Nanobody mutations against an Acinetobacter HTH hxlR-type domain-containing protein

Target sequence: MSKNYQKLEDVIGCKWSVSVLLAVATGINRPGMLEKHIDGISTKVLSERLRKLTVYGLLDKHSFAEIPPRTEYTLTLLGKKLISIIQQIHELDANSTDIH

Starting nanobody: QVQLQESGGGLEQPGGSLRLSCATSGVNLKDYTVGWYRQAPGKQRELVATFYVLESINYADFVEGRFTISRDNAKNTVYLQMNGLRPEDTAVYYCHALDLLKPFGDRERYWGQGTQVTVSS

This is the structural model for those sequences.
């Protein structure tokens, strides 16, 4: 089992990681805005997930040395490919299929 | 708060064309996966076309290049251009939206009330 496969499996099985990826995919790229728009996420969970997704190579972190400092996140190519897979999973759910 | 209303269905001949529209309100379309499903009497609802985030598009195999999904974010409207209609395309067509900003287990799907498409010779 490749290390990349294990990382992807970990992300898909974590609702907050999926929610953060999807929010970034919609164009929300700053931590404060992500916290505001992802319903129910805490600052601690968001920070931890952003770090993990960056370490996994699914997000790129961009730091801007301005006052106050600004941080933005964007999807990598791998992140975009994973989003495509996640959306197909959502389609399976939409068919009202009884999956146990 | 989110509302979807389909229009543009009707009666058409085989080989004809229809354009379905889904007017949305209470949404920013970029924050949603939007698409079209259909259901014929006695059959399960099935995907027709989905407009994913990042502008990726998925079509069901039976579409065979005959239908085109599009959206106009300024008008908050999703379209399905249906060409080369066949009798087997007869169904109620539903607009669908999935909110991408809610957590996975808490996310609600939104459905319109449907528009009837009937293809008969």
């Amino acid at each position: 089992m490749s290390k990349n496969y294990q990382k992807l499996e970990d992300v898909i099985g974590c609702k907050w990681s999926v929610s953060v990826l999807l929010a970034v995919a919609t164009g929300i790229n700053r931590p404060g805005m992500l916290e505001k728009h992802i319903d129910g996420i805490s600052t601690k969970v968001l920070s931890e997930r952003l770090r993990k997704l960056t370490v996994y190579g699914l997000l790129d972190k961009h730091s801007f040395a301005e006052i106050p400092p600004r941080t933005e996140y964007t999807l990598t190519l791998l992140g975009k490919k994973l989003i495509s897979i996640i959306q197909q999973i959502h389609e399976l759910d939409a068919n009202s299929t009884d999956i146990h | 708060q989110v509302q979807l209303q389909e229009s543009g269905g009707g009666l058409e001949q085989p080989g004809g064309s229809l354009r379905l529209s889904c007017a949305t309100s209470g949404v920013n379309l970029k924050d949603y996966t939007v698409g079209w499903y259909r259901q014929a009497p006695g059959k399960q609802r099935e995907l027709v076309a989905t407009f994913y985030v990042l502008e990726s598009i998925n079509y069901a195999d039976f579409v065979e290049g005959r239908f085109t999904i599009s959206r106009d974010n300024a008008k908050n409207t999703v379209y399905l251009q249906m060409n080369g209609l066949r009798p087997e395309d007869t169904a109620v067509y539903y607009c669908h939206a999935l909110d991408l900003l809610k957590p996975f287990g808490d996310r609600e799907r939104y459905w319109g009330q449907g528009t009837q498409v009937t293809v008969s010779s």

The site is mostly helical. One stretch of the target offers Leu22, Ala23, Ala25 and Thr26, with Ile28 and His37 nearby. Another offers Gln87, His90, Ala94 and the acidic Glu91 and Asp93. The binder, a nanobody (VHH), meets them with its CDR2 and CDR3 loops and part of its framework.

All structures and changes in binding here are predicted, not measured. Numbering runs sequentially along each chain, without an antibody scheme. Each step mutates the working design, the best so far.

1. Would mutating tyrosine 52 to arginine in CDR2 make the starting design bind better or worse? Result: far better, by prediction. Tyr52 packs against target Gln87 and Glu91 and hydrogen-bonds to the latter. Arginine still lies against Gln87 but forms a salt bridge with Glu91, and this charge pairing probably drives the gain. Binder Thr50 and Trp111 also gain packing, on target Glu91 and Ala94 respectively. Arg52 enters the working design.

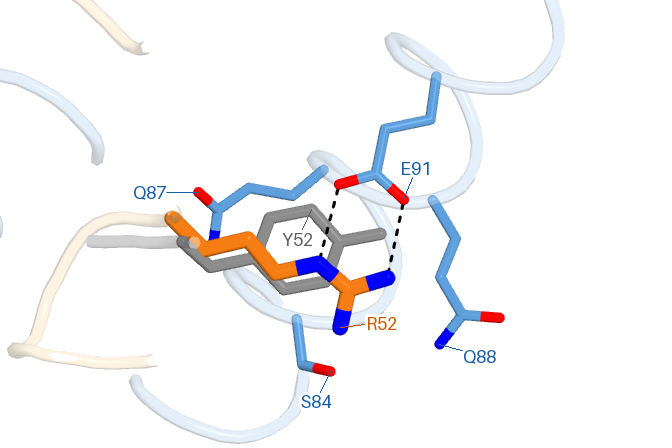
Tyrosine 52 to arginine, with the old side chain gray, the new one orange, and target Ser84, Gln87, Gln88 and Glu91 blue. These views use one predicted model apiece and draw its polar contacts as dashes; the description keeps to bonds found in a majority of the models.

2. What does arginine 109 to tryptophan in CDR3 do to complex formation? Result: it is predicted to be disfavoured. Arg109 forms a salt bridge with target Asp93, hydrogen-bonds to the His90 backbone and packs on Asp93 and Ala94. Tryptophan packs on all three and hydrogen-bonds to Asp93, but gives up the salt bridge and the backbone bond. A bulky, neutral ring may suit this polar spot poorly. Arg109 stays.

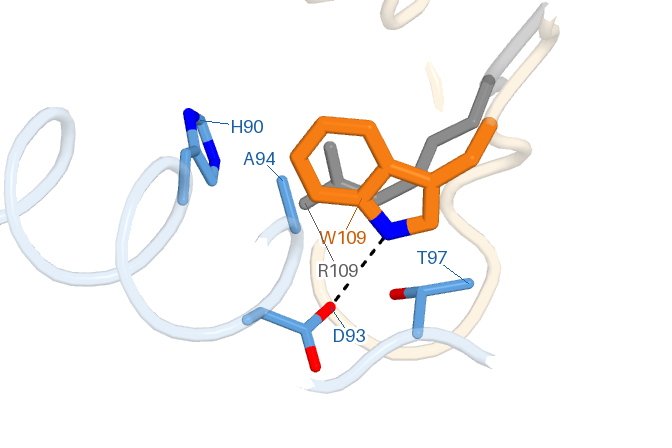
Arginine 109 to tryptophan, beside target His90, Asp93, Ala94 and Thr97.

3. Is the working design a worse binder after leucine 101 to valine in CDR3? Result: yes, it is predicted to bind worse. Leu101 rests on target Ala23, Ile28 and His37, and its backbone bonds to that of Asp39. Valine retains only the His37 contact. Shorter and branched nearer the backbone, it seems unable to span the patch, so leucine remains.

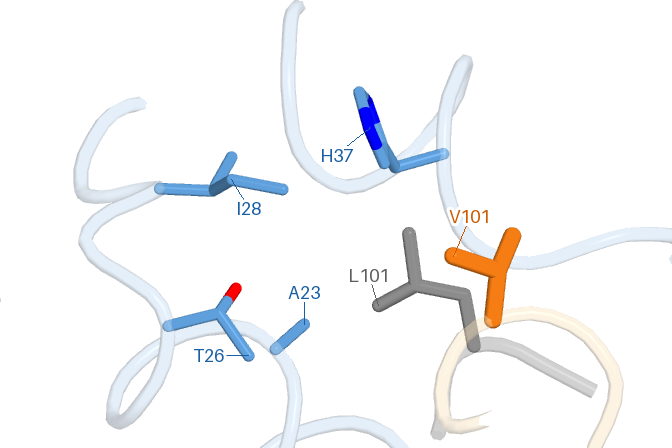
Leucine 101 to valine, near target Ala23, Thr26, Ile28 and His37.

4. Is phenylalanine 104 to tyrosine in CDR3 worth pursuing? Result: not for binding, which is predicted to be about the same. Either ring lies against target Lys15, and the added hydroxyl finds no hydrogen-bond partner on the target. We keep Phe104.

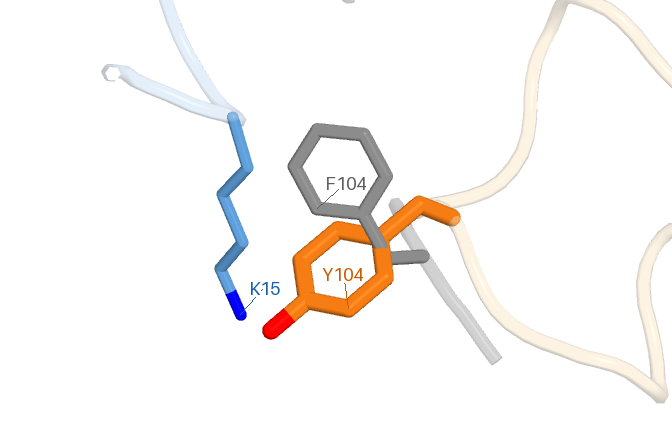
Phenylalanine 104 to tyrosine, beside target Lys15.

5. Where does lysine 30 to tyrosine in CDR1 stand relative to the working design? Result: level in predicted binding. Both side chains only graze target Thr26, so the ring adds little. Binder Leu100 and Leu101 lose some packing, at no evident cost. The mutation is set aside.

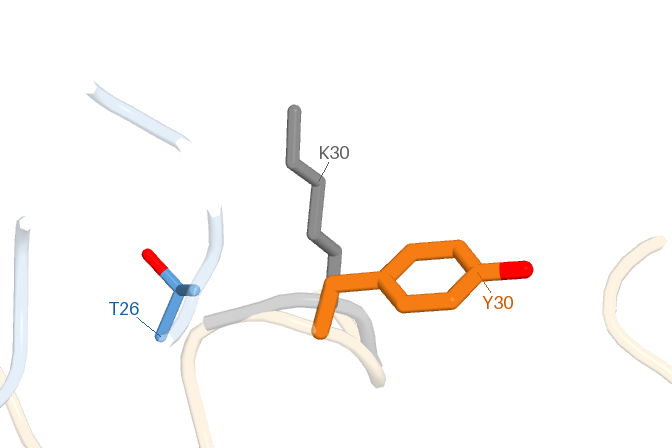
Lysine 30 to tyrosine, near target Thr26.

6. Would lysine 30 to glycine bind better or worse? Result: neither, according to the prediction. Glycine brushes target Thr26 just as lysine does. Removing the whole side chain makes little difference, which suggests that it contributes little to the interface. Lys30 stays.

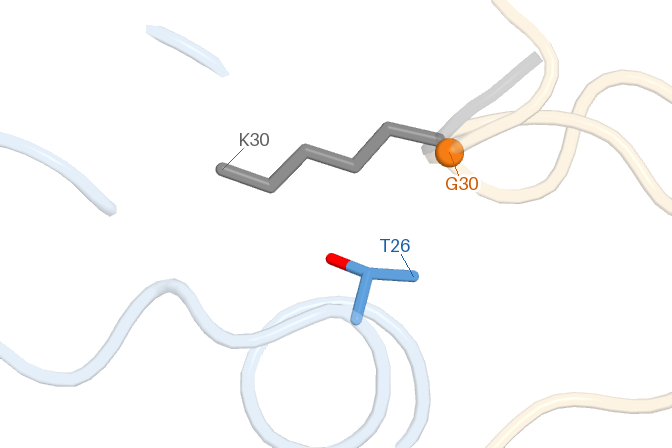
Lysine 30 to glycine, near target Thr26.

7. How does leucine 100 to methionine in CDR3 affect complex formation? Result: it is predicted to be strongly disfavoured. Leu100 packs on target Leu22 and Thr26. Methionine keeps Leu22 but trades Thr26 for His90, while binder Leu101 shifts from target Ile28 to Leu22. These exchanges hardly explain so large a drop; perhaps a flexible, unbranched chain fits less well than leucine. We retain Leu100.

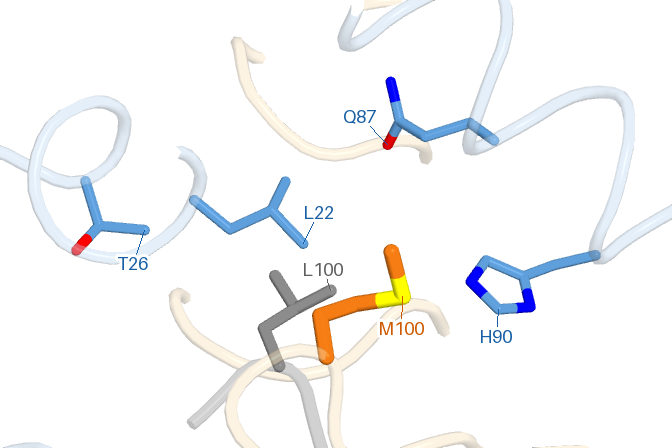
Leucine 100 to methionine, among target Leu22, Thr26, Gln87 and His90.

8. Does aspartate 31 to glutamine in CDR1 make a worse binder? Result: no, predicted binding is about the same. Aspartate skims target Thr26 and Ile28. Glutamine is longer and uncharged and also reaches His37, but none of its contacts is firm. The working design is unchanged.

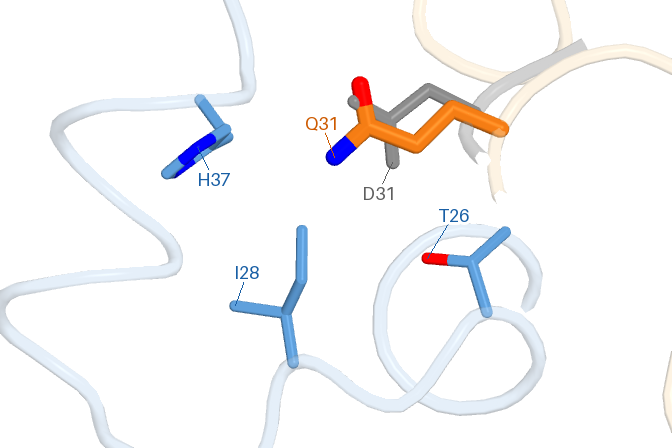
Aspartate 31 to glutamine, near target Thr26, Ile28 and His37.

9. Is lysine 30 to threonine worth taking forward? Result: not for binding, as the prediction hardly moves. Threonine has the same faint contact with target Thr26. With aromatic, minimal and small polar replacements all level, this position appears tolerant, and we leave it as lysine.

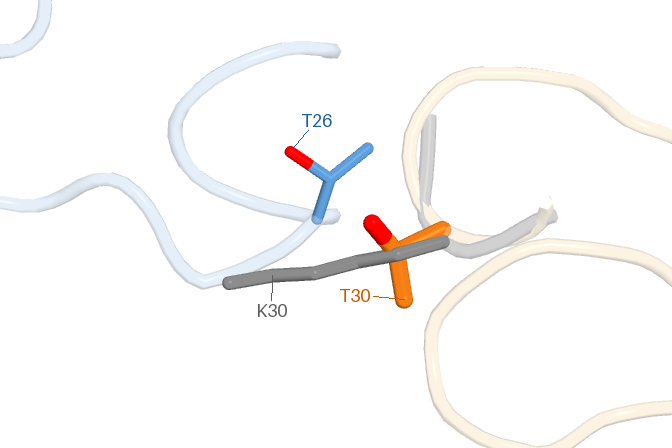
Lysine 30 to threonine, near target Thr26.

10. Where does threonine 33 to glutamate in CDR1 place the binder? Result: level with the working design in predicted binding. Threonine scarcely meets target Gln87. Glutamate hydrogen-bonds to Gln87 and His90 and packs on His90, but brings its negative charge close to target Glu91. Repulsion plausibly cancels the benefit of the new bonds. Thr33 stays.

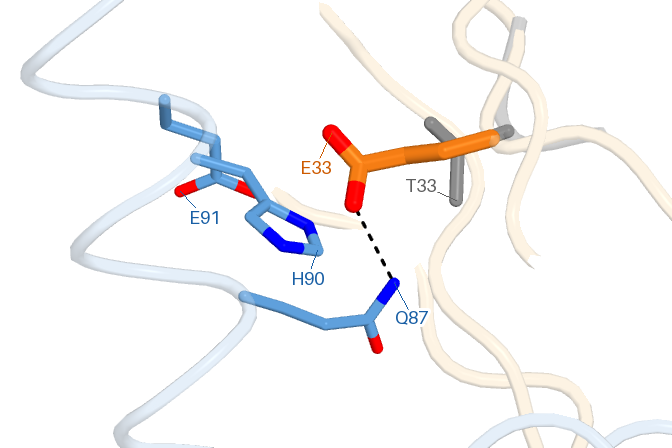
Threonine 33 to glutamate, beside target Gln87, His90 and Glu91.

11. Would arginine 52 to lysine bind better or worse? Result: far worse, by prediction. Arginine packs on target Gln87 and pairs with Glu91, whereas the lysine variant yields no reliable model of the complex, so its contacts are unknown. Positive charge alone seems insufficient, and arginine's reach and flat, multiply bonding guanidinium group may matter. Arg52 remains.

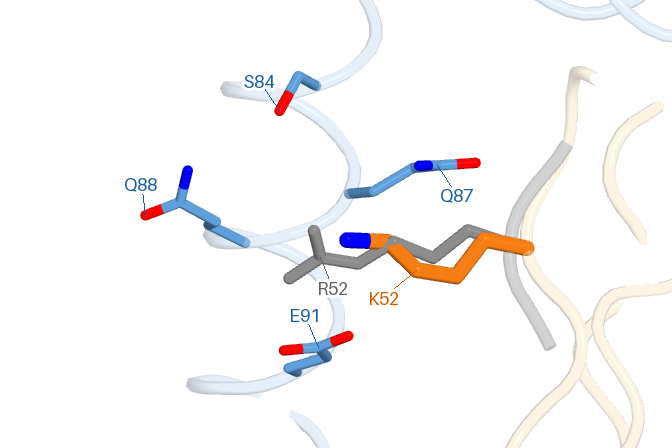
Arginine 52 to lysine, with target Ser84, Gln87, Gln88 and Glu91.

12. What follows for complex formation from asparagine 58 to arginine in CDR2? Result: it is predicted to be essentially unaffected. Asparagine hydrogen-bonds to target Glu91, while arginine makes only glancing contact and no salt bridge. Binder Leu47 and Arg107 gain some packing, which might offset the lost bond. We keep Asn58.

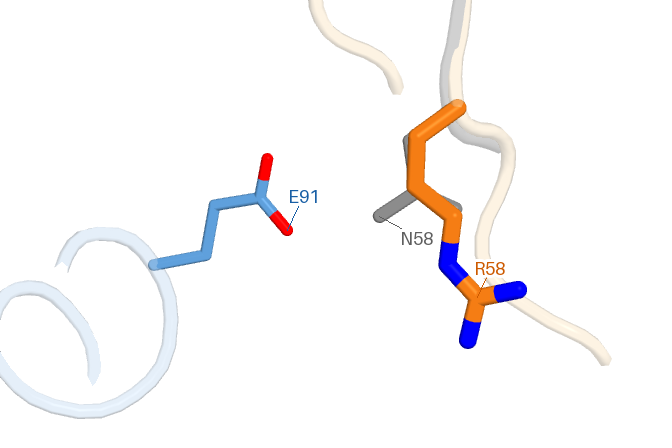
Asparagine 58 to arginine, near target Glu91.

13. Is the binder worse after arginine 107 to leucine in CDR3? Result: no, it is predicted to bind better. Arginine has no consistent contact with the target, whereas leucine packs on target His90, whose ring offers a plausible surface for a nonpolar side chain. Other contacts shift too: binder Asp31 now bonds to and packs on target His37, Leu47 meets target Glu91, and Leu100 and Leu101 let go of target Thr26 and Ile28. Leu107 joins Arg52 in the working design.

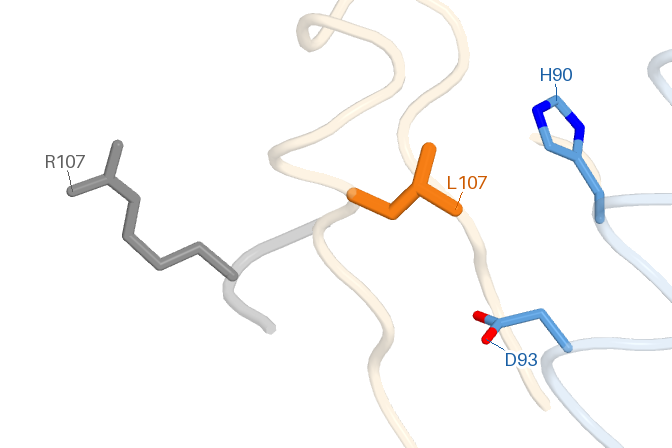
Arginine 107 to leucine, near target His90 and Asp93, with the old binder laid onto the new pose.

14. Is arginine 109 to histidine worth pursuing? Result: not for binding, where the prediction is about the same. Histidine loses the salt bridge to target Asp93 and the bond to the His90 backbone, but hydrogen-bonds to Asp93 and packs on it and Ala94. The salt bridge thus seems dispensable. Tryptophan also bonded to Asp93, so histidine's smaller, more polar ring may be the difference. Arg109 stays.

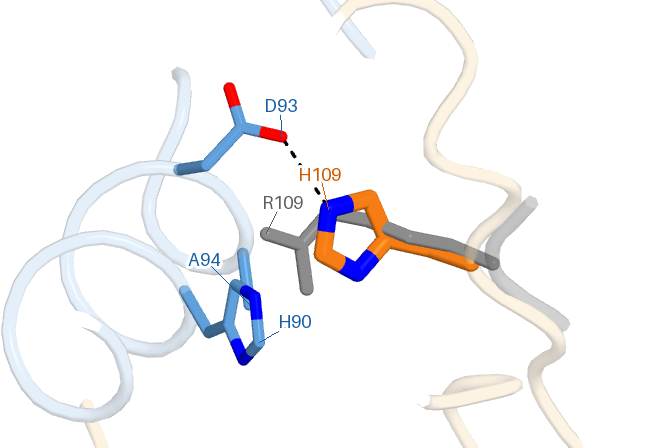
Arginine 109 to histidine, beside target His90, Asp93 and Ala94.

15. Where does leucine 100 to alanine stand against the working design? Result: far behind in predicted binding. Leu100 now only lightly touches target Leu22, Thr26, Gln87 and His90, and alanine grazes just the first two. Such faint contacts do not account for the loss. Leucine may fill space between the target helices or brace CDR3, and since methionine also fares badly, shape probably counts as well as size. Leu100 remains.

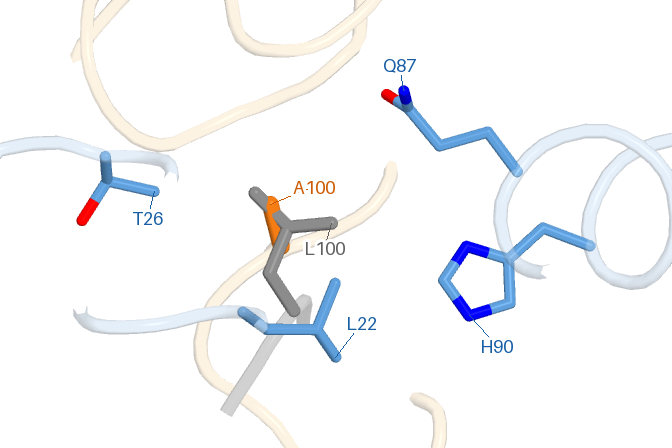
Leucine 100 to alanine, among target Leu22, Thr26, Gln87 and His90.

16. Would arginine 109 to leucine bind better or worse? Result: worse, by prediction. Leucine cannot make arginine's salt bridge or hydrogen bond, and it hardly reaches target Asp93 and Ala94. Together, the variants here suggest a need for a polar partner for Asp93 without tryptophan's bulk. We keep Arg109.

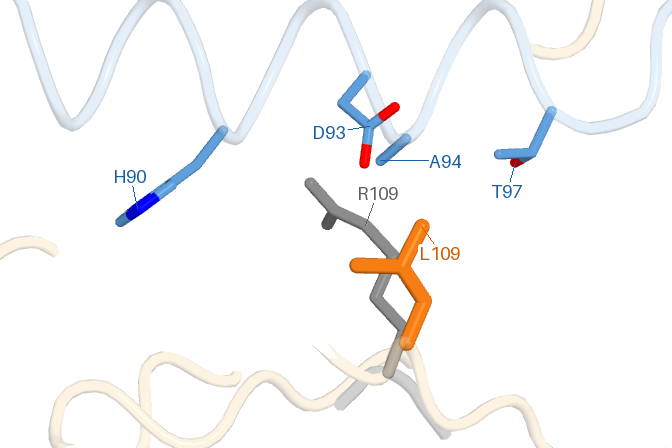
Arginine 109 to leucine, beside target His90, Asp93, Ala94 and Thr97.

17. What does leucine 98 to threonine in CDR3 do to complex formation? Result: it is predicted to be disfavoured. Leu98 packs on target His90, while the shorter, more polar threonine holds no lasting target contact. Binder Asp31 also releases target His37, but that happened without penalty in step 14, so the lost His90 packing is the likelier cause. Leu98 stays.

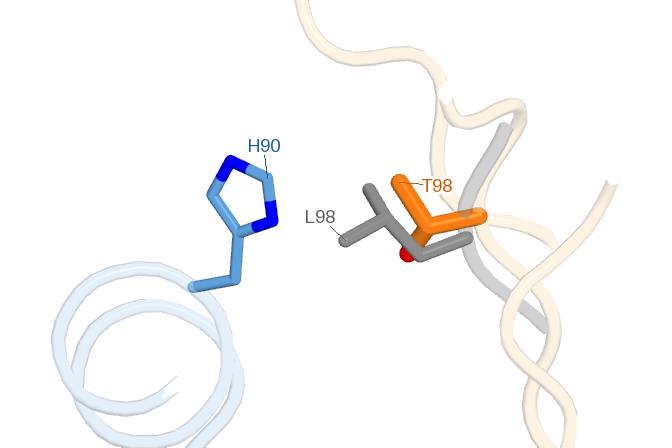
Leucine 98 to threonine, near target His90.

18. Does aspartate 31 to leucine leave a worse binder? Result: no, it is predicted to bind better. Aspartate's hydrogen bond and packing with target His37 give way to leucine packing on target Thr26. Nonpolar contact may be worth more here than a bond that comes and goes between variants. Glutamine also removed the charge, in an earlier working design, without helping, which points toward the packing. Leu31 is carried forward.

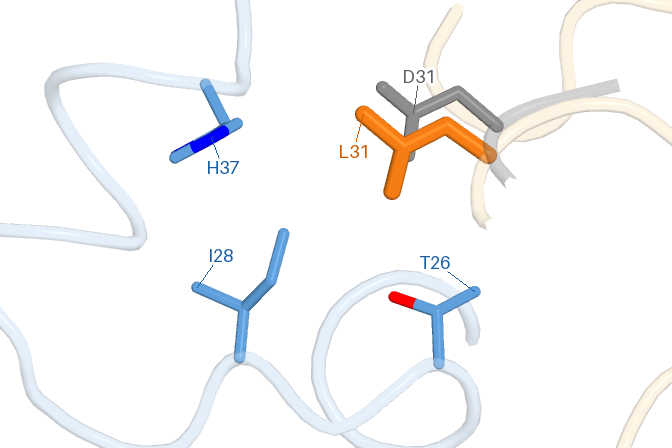
Aspartate 31 to leucine, near target Thr26, Ile28 and His37.

19. Is leucine 98 to glycine worth pursuing? Result: no, it is predicted to bind worse. Glycine has no side chain to lay against target His90 and may also loosen the loop. As with threonine, the contact disappears, which supports a role for leucine's packing. We retain Leu98.

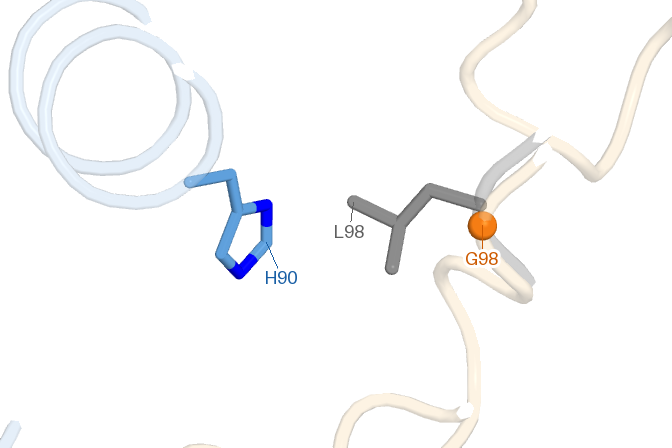
Leucine 98 to glycine, near target His90.

The best design overall combines tyrosine 52 to arginine, arginine 107 to leucine and aspartate 31 to leucine. It is predicted to bind far better than the starting nanobody, with a confidently modelled interface.

Final sequence: QVQLQESGGGLEQPGGSLRLSCATSGVNLKLYTVGWYRQAPGKQRELVATFRVLESINYADFVEGRFTISRDNAKNTVYLQMNGLRPEDTAVYYCHALDLLKPFGDLERYWGQGTQVTVSS

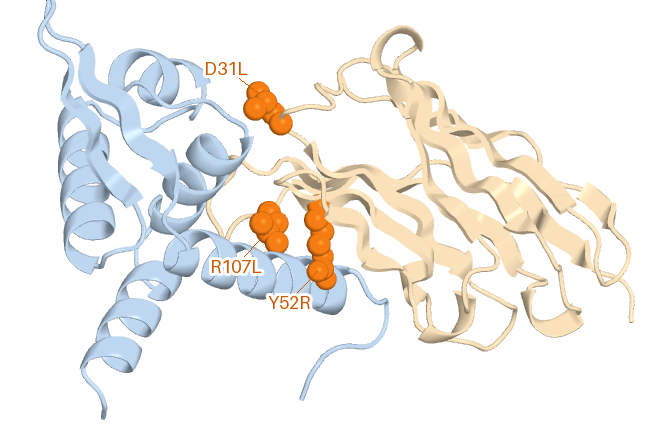
The whole final complex, with the target pale blue, the binder pale orange and the side chains that differ from the start as orange spheres.

What does this target want from a binder? Around its acidic residues, the predictions favour specific polar partners: arginine at binder position 52 for target Glu91, and arginine or histidine at 109 for target Asp93. Elsewhere they favour leucines, at 98 and 107 against target His90, at 100 against Leu22, at 101 against Ala23 and His37, and at 31 against Thr26.

Binder Val53 and Leu54 add packing around target Ala25, and framework residues hold Ala94, though none of these was varied. In the final model, binder Phe104 lies against target Ile12, Val18, Ile86, Ile89 and His90, a largely nonpolar setting different from the one in which tyrosine was tried.

The predictions disfavour lysine at binder position 52, tryptophan or leucine at 109, methionine at 100, and smaller side chains at 98, 100 or 101. They show little to gain from varying position 30, or from new hydrogen bonds that bring a negative charge close to target Glu91.